Q: The target is the bacterial ATP synthase epsilon chain: MSKFLLEIITPEKQFFKGEVESINIPSLGGACTIMAGHQPMVFATEPGMITIVEEGRTREAFMSEGFIEVRPDETIAFSEAVEWPEDIDERRAKEAKERAEEMLRRNRSAAEYKLNRIALQRAFARLRVKHHGDAGWKDE
The starting design is an 87-residue minibinder: MSEKEKKKRVKKGKKILDKYLKEFEKIEIDELEFGEEADKKFNKKKNKFLKIVDVIKKYDLLNDPDTLKELKSTMGEMLKLIKIYLL

This is the structural model for those sequences.
Amino acid sequence: MSKFLLEIITPEKQFFKGEVESINIPSLGGACTIMAGHQPMVFATEPGMITIVEEGRTREAFMSEGFIEVRPDETIAFSEAVEWPEDIDERRAKEAKERAEEMLRRNRSAAEYKLNRIALQRAFARLRVKHHGDAGWKDE
Amino acid sequence: MSEKEKKKRVKKGKKILDKYLKEFEKIEIDELEFGEEADKKFNKKKNKFLKIVDVIKKYDLLNDPDTLKELKSTMGEMLKLIKIYLL
Repeated sequence: MSKFLLEIITPEKQFFKGEVESINIPSLGGACTIMAGHQPMVFATEPGMITIVEEGRTREAFMSEGFIEVRPDETIAFSEAVEWPEDIDERRAKEAKERAEEMLRRNRSAAEYKLNRIALQRAFARLRVKHHGDAGWKDE
Repeated sequence: MSEKEKKKRVKKGKKILDKYLKEFEKIEIDELEFGEEADKKFNKKKNKFLKIVDVIKKYDLLNDPDTLKELKSTMGEMLKLIKIYLL
């Protein structure tokens, strides 16, 4: 199976580096799968689940908003936060969800609505990744 | 590779990084302006950021605390601009 080099970088660390078969990303236009030979381009991402296929095995993580550059020789993702399911604090994610829901009820401007909708999306994505990882929803 | 050679490589990389960081900072983005010139400035600043990342990778600077601090700052700024220009 064809592989490509994937790097995932946050301000704090290099979250991932390795040769992979694919990555599914939460692109603005909907989920998108990047594979070896993908045309060079830049994707903007929303908060969501990323799915990495490595050696035929699936790994899932939360990825905050960011961007991904597909290059001829590698793909590099940049995000403010990327978290494996075991590293997600479910209690804090639930609190963040509740705060975002309250702020959305109070918002009257388009800009404030957009920011709080993204904050809610981040919280939902963290909870989804946490529950999926804990519940064992992974394919065999 | 010897510890001395690793230290020399880090010093060289940090010198180049400082140059690119200064160039990145000189590209001023007016968040209220849109159009062809604003897009050109955004793309220029994005390309400089990508060169900063390339230097960090080439010279293996991710373990340097000062470099991590600068990367956090520049990445945060780029993520803010991406929200404006791409999202």
Where do they meet?

A: Binder helices 2 and 3 cover the target's strands around Phe67 and Phe78, with charged target residues such as Glu7, Glu65 and Arg71 nearby. All structures and binding effects here are computed estimates awaiting experimental confirmation.

Q: Take F49L/V53I/K57E. Binder Phe49 and Val53 touch target Phe78, Phe49 also meets Phe67, and Lys57 pairs with target Glu7 and Glu74. Which is predicted to bind more tightly, variant or start?

A: The start, by prediction, so it remains the working design. The variant has no reliable pose. Glutamate may repel the lysine's acidic partners, though its effect isn't isolated.

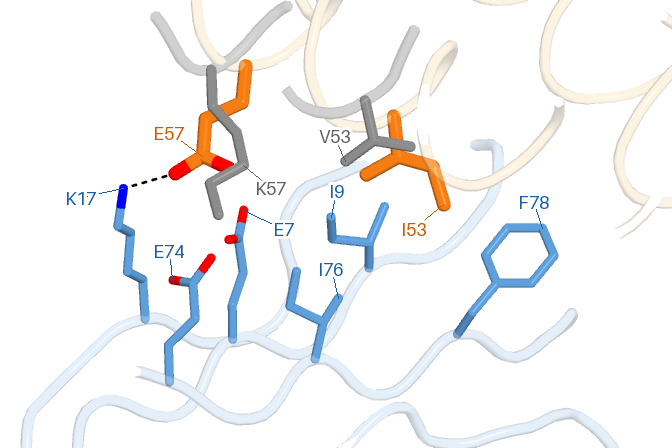
K57E and V53I near target Glu7, Glu74 and Phe78, with old side chains gray, new ones orange and target residues blue. Throughout, dashed lines are the polar contacts of just the one model drawn; the text counts only contacts that most of the models share.

Q: What's the verdict on V53F/I84E? Val53 touches target Phe78, while Ile84 has no steady partner.

A: Favourable: predicted binding improves, and this becomes the working design. Phe53 spans target Ile9, Ile76 and Phe78, and Glu84 makes a backbone hydrogen bond to target Lys114. The ring plausibly fills a hydrophobic patch, but either mutation could contribute.

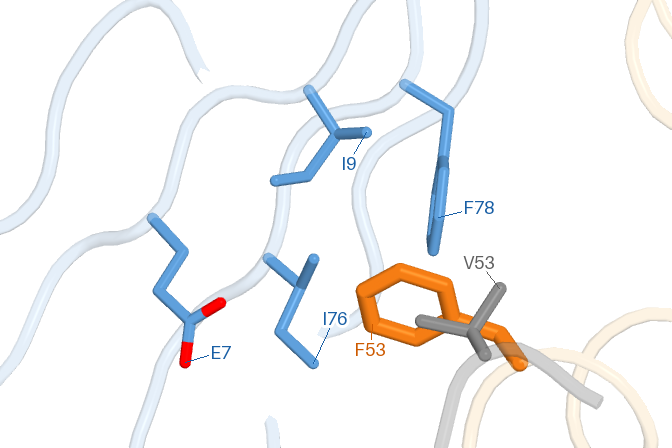
V53F beside target Ile9, Ile76 and Phe78.

Q: Would F53I/M75L/K83R be expected to hold on more firmly? Phe53 covers that patch, Met75 lies against target Ile9, Thr10, Pro11 and Phe78, and Lys83 pairs with target Glu65.

A: No, less firmly in the prediction, so the working design stays. No dependable pose emerges to show which mutation is responsible.

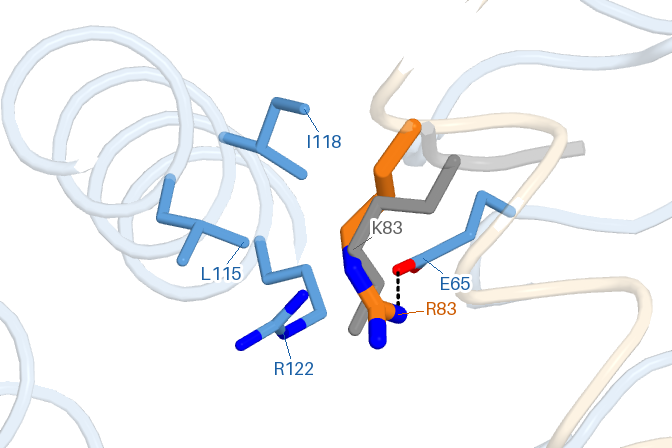
K83R near target Glu65, Ile118 and Arg122.

Q: Compare F53V alone with the working design, whose ring touches target Ile9, Ile76 and Phe78. Which has the tighter computed binding?

A: The working design, by a wide predicted margin. The variant cannot be placed with confidence. This isolates the value of Phe53: valine is probably too short to span the patch.

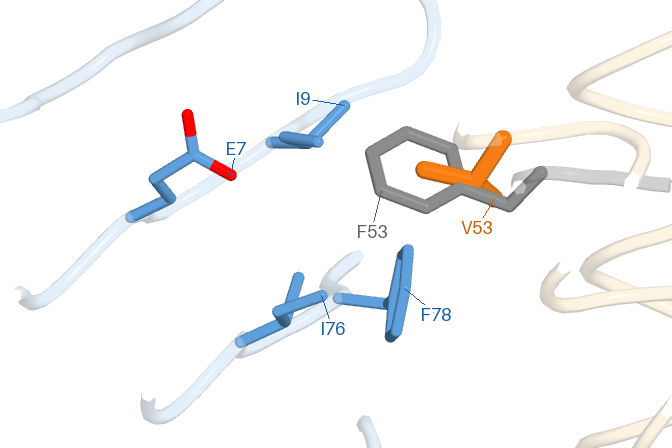
F53V beside target Ile9, Ile76 and Phe78.

Q: How does K46M fare? Lys46, in helix 2, only grazes target Val42.

A: Favourably: modelled binding improves, and the mutation is kept. Met46 rests against target Phe67, probably extending the hydrophobic interface where a charged side chain offered little.

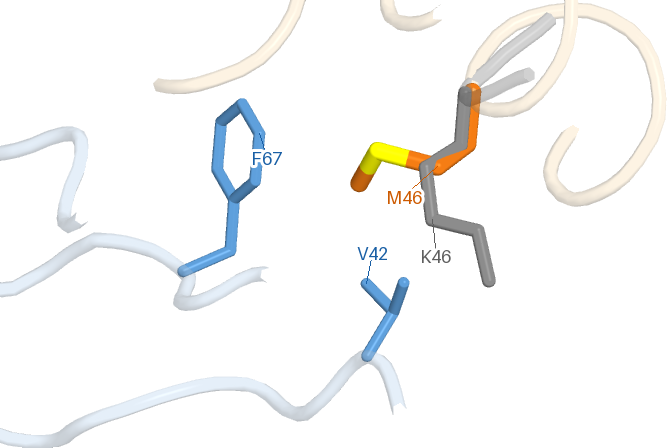
K46M with target Val42 and Phe67.

Q: Would T74S/E84I/L86A give a firmer modelled grip? Thr74 has no steady contact, Glu84 has its backbone bond to target Lys114, and Leu86 touches target Ala44.

A: Yes, a firmer hold is predicted, and all three carry forward. Ser74 still lacks a steady partner, Ile84 keeps the backbone bond, and Ala86 just brushes target Leu28 and Ala44. These contacts don't readily explain the gain.

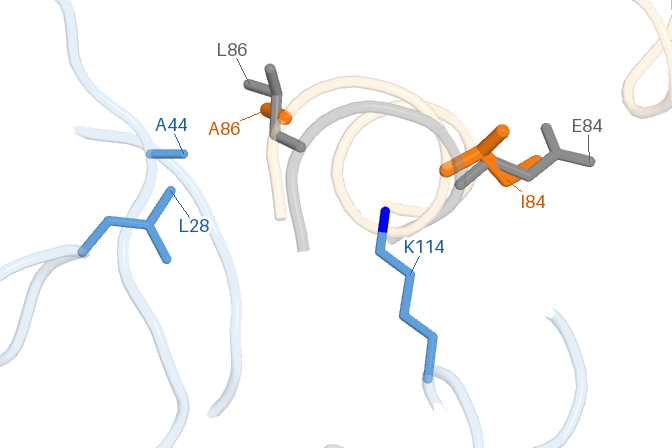
L86A and E84I near target Leu28, Ala44 and Lys114.

Q: Which is expected to be tighter, L50W/D54Q or the working design? Leu50 leans on target Glu69, and Asp54 forms a salt bridge with target Arg71.

A: The working design is predicted to be far tighter. Trp50 contacts target Glu69, Arg71, Glu74 and Ile76, and Gln54 hydrogen-bonds to Glu74. But the binder shifts, and its Met75 leaves target Ile9 and Thr10. Accommodating the bulky tryptophan may disturb packing elsewhere.

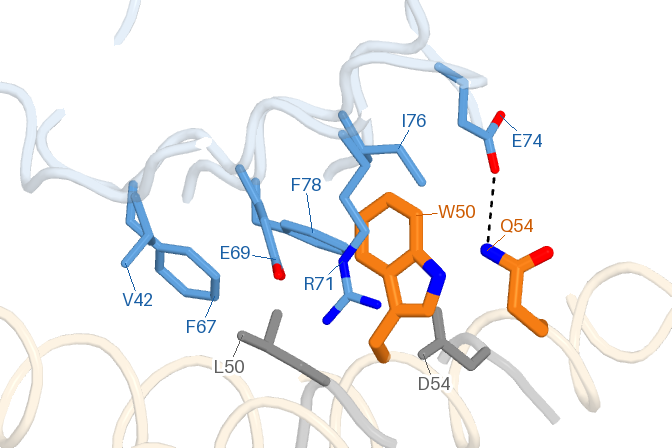
L50W and D54Q among target Glu69, Arg71, Glu74 and Ile76.

Q: What's the verdict on M75F/I82L? Met75 touches target Ile9, Thr10, Pro11 and Phe78, and Ile82 touches target Ala44 and Phe67.

A: Unfavourable, with much weaker computed binding. Phe75 trades target Ile9 and Thr10 for Phe67 and Ser79, while binder Leu82 and Leu79 both lose Phe67. Shape seems to matter here, since both replacements are still hydrophobic.

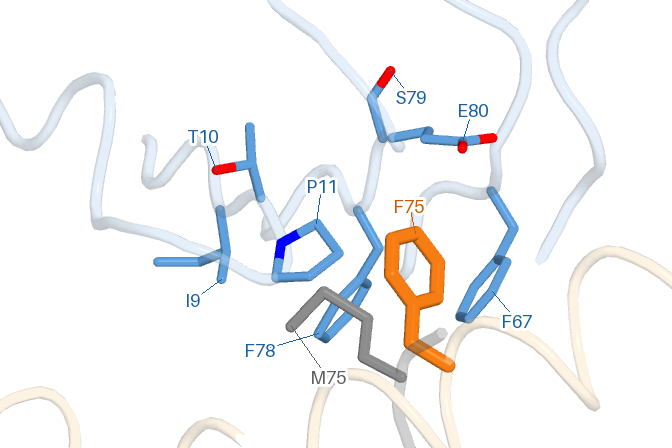
M75F with target Ile9, Pro11, Phe67 and Phe78.

Q: Would L79M strengthen the predicted hold? Leu79 sits against target Pro11, Phe67, Ser79 and Glu80.

A: No, a weaker hold is expected. Met79 gains target Gly66 and Phe78 but loses Pro11. Branched leucine may fit this spot better than a longer, more flexible chain.

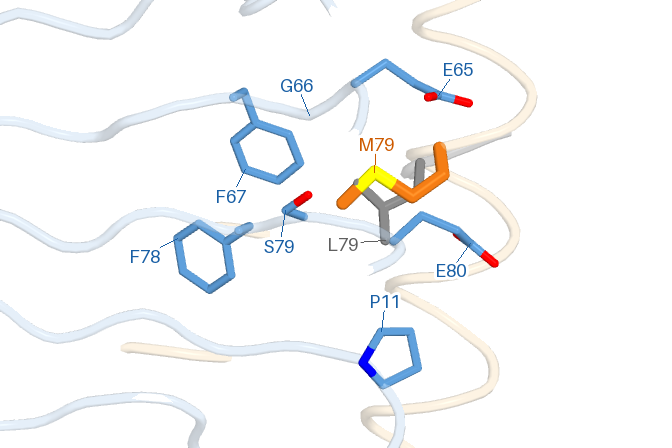
L79M near target Pro11, Gly66, Phe67 and Phe78.

Q: How does F49D/D54A/K83G compare with the working design? Phe49 touches target Phe67 and Phe78, while Asp54 and Lys83 pair with target Arg71 and Glu65 respectively.

A: Its predicted binding is far weaker, with no trustworthy pose. A charge against aromatic rings, the removal of salt bridges and a helix-loosening glycine could each contribute.

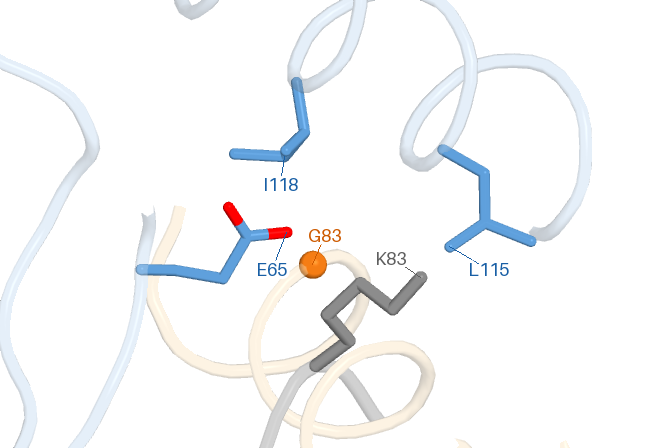
K83G beside target Glu65, Leu115 and Ile118.

Q: What about K72F? Lys72 lies against target Pro11 and forms a salt bridge with Glu12.

A: Unfavourable: predicted binding falls sharply. Phe72 reaches target Ile9, Phe78 and their neighbours, but the pose moves. Binder Phe49 loses target Phe78, and binder Phe53 loses target Ile9 and Ile76. The new ring appears to compete for surface that is already well covered.

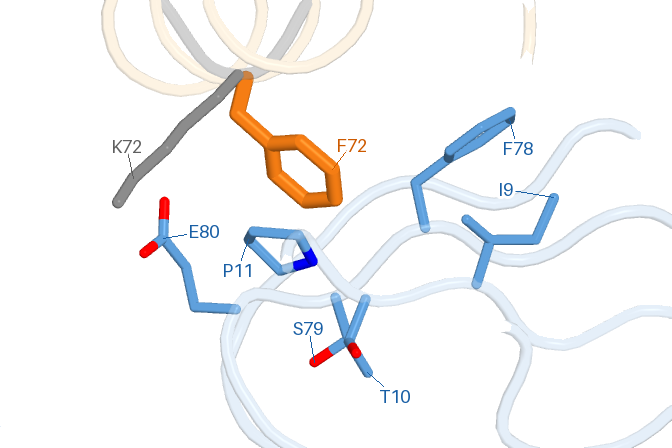
K72F near target Ile9, Pro11 and Phe78, with the old binder laid onto the new pose.

Q: Would F49M/M78L/L79M be expected to hold more firmly? All three original residues touch target Phe67.

A: No, far less firmly, according to the prediction. All three replacements still reach Phe67, but Met49 loses target Phe78, and binder Phe53 loses target Ile76. L79M alone is predicted to be unfavourable, and removing the Phe49 ring may add to the cost.

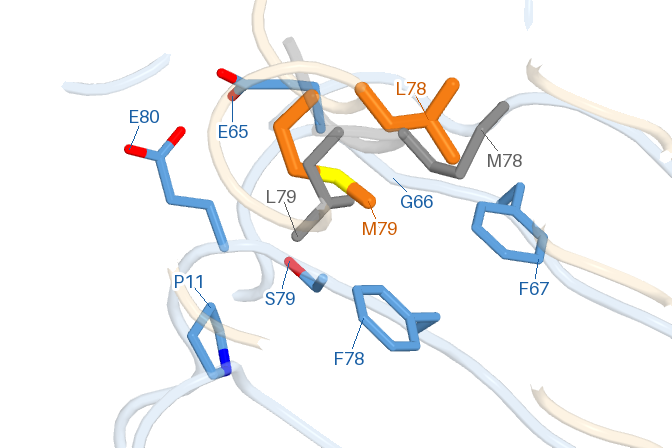
L79M and M78L near target Gly66, Phe67 and Phe78.

Q: Which is predicted to bind more tightly, F49K/K83H or the working design? Phe49 meets target Phe67 and Phe78, and Lys83 contacts target Glu65, Lys114 and Ile118.

A: The working design, by a large computed margin. The variant's placement is uncertain. Lysine probably suits the aromatic patch poorly, and the shorter, mostly neutral histidine is unlikely to preserve the Glu65 salt bridge.

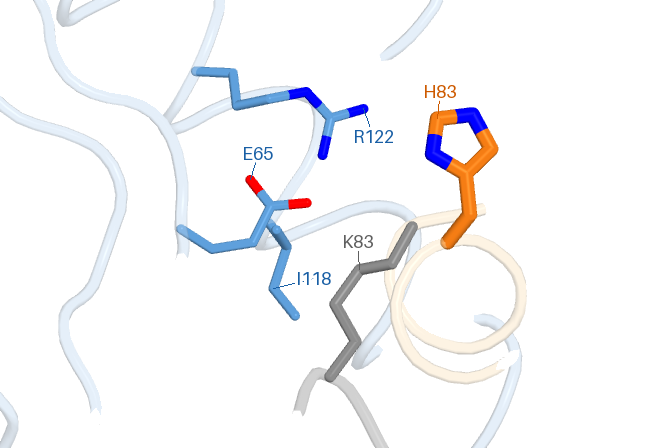
K83H near target Glu65, Ile118 and Arg122, with the variant laid onto the earlier design's pose.

Q: What's the verdict on A86L? Ala86 makes only glancing contact with target Leu28 and Ala44.

A: Unfavourable, with weaker predicted binding. Leu86 regains its packing against Ala44, so contact alone doesn't explain the loss. The reversal does suggest that L86A contributes to the earlier gain.

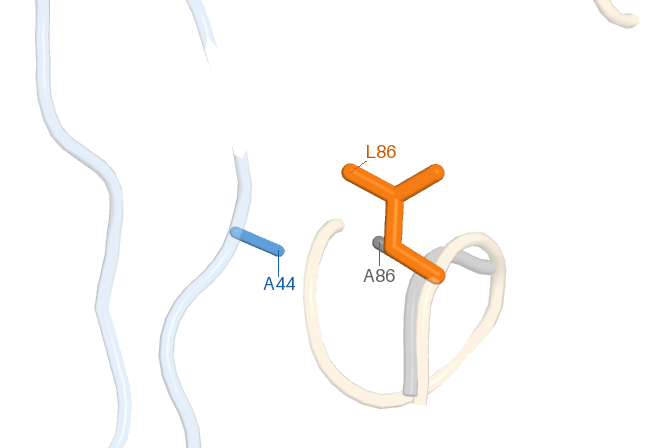
A86L beside target Ala44.

Q: Would L87S give a firmer predicted grip? Leu87, the binder's last residue, touches target Leu28, Glu65 and Ile118, with a backbone hydrogen bond to Lys114.

A: No, the modelled grip is much weaker. Ser87 hydrogen-bonds to target Lys114, but the packing disappears, as does binder Ile84's backbone bond. Leucine probably anchors this end of the binder.

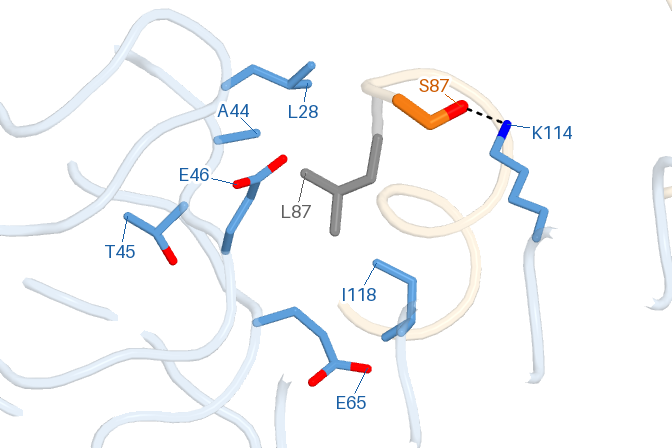
L87S among target Leu28, Glu65, Lys114 and Ile118.

Q: Compare F49W/K72Y/M75N with the working design. Phe49 and Met75 share target Phe78, while Lys72 touches target Pro11 and Glu12. Which design is expected to be tighter?

A: The prediction strongly favours the working design and gives the variant no reliable pose. Larger rings may crowd the interface, and asparagine would bring a polar group to a largely hydrophobic surface, but the effects can't be separated.

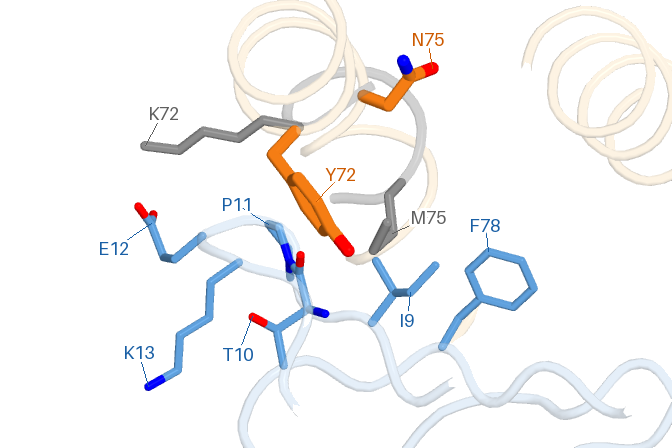
K72Y and M75N near target Pro11, Glu12 and Phe78, with the variant laid onto the earlier design's pose.

Q: How does D54E fare? Asp54 pairs with target Arg71 but also sits near the negative Glu69.

A: Neutral. Predicted binding is about the same, so Asp54 stays. Glu54 scarcely reaches Arg71 and is no longer close to Glu69. The salt bridge may matter little, or reduced repulsion may offset its loss.

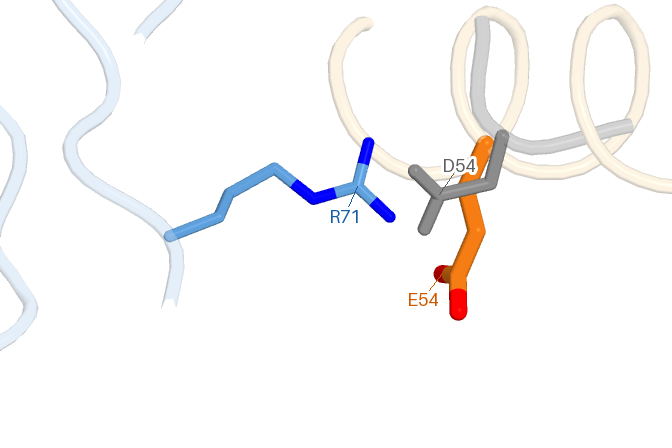
D54E beside target Arg71.

Q: Would M46I/F53V/I84E give a firmer computed hold? Met46 touches target Phe67, Phe53 spans target Ile9, Ile76 and Phe78, and Ile84 has a backbone bond to target Lys114.

A: No, the expected hold is far weaker. Ile46 and Glu84 keep those contacts, but Val53 retains only Phe78. Losing the ring is the likeliest cause, given the result for F53V alone.

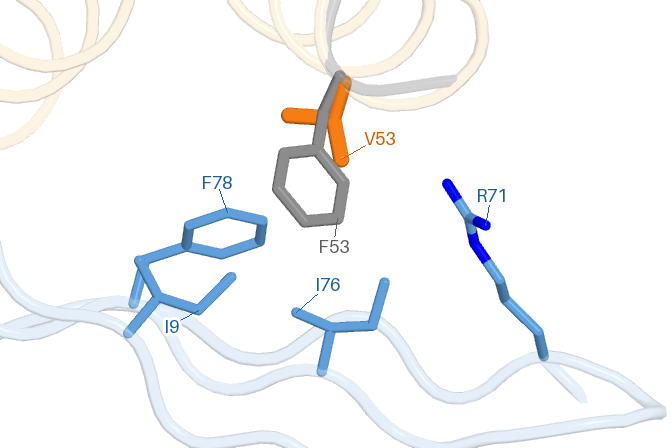
F53V with target Ile9, Ile76 and Phe78.

Q: Which design comes out best overall?

A: The one carrying K46M/V53F/T74S/L86A, with position 84 back at isoleucine. It has a confidently modelled interface and is predicted to bind far better than the start.
Its sequence is: MSEKEKKKRVKKGKKILDKYLKEFEKIEIDELEFGEEADKKFNKKMNKFLKIFDVIKKYDLLNDPDTLKELKSSMGEMLKLIKIYAL

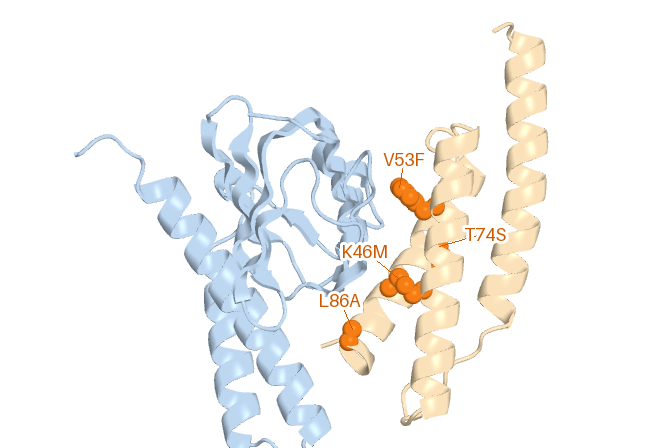
The final complex, with the target pale blue, the binder pale orange and side chains that differ from the start as orange spheres.

Q: So what does this target want from a binder?

A: The predictions favour well-fitted hydrophobic cover for its strands. On binder helix 2, that means phenylalanine at 53 across target Ile9, Ile76 and Phe78, and methionine at 46 against target Phe67. Further along the binder, they favour leucine at 79 and 87, a small alanine at 86, and lysine at 72 beside target Glu12.

Binder Phe49, Met75 and Ile82 add packing, while Lys57 and Lys83 meet acidic target residues. These look worth keeping, though they change only in combined variants. The predictions argue against shrinking position 53, making hydrophobic anchors polar, and adding bulky rings at 72 or perhaps 50, where new contacts come at the expense of existing ones.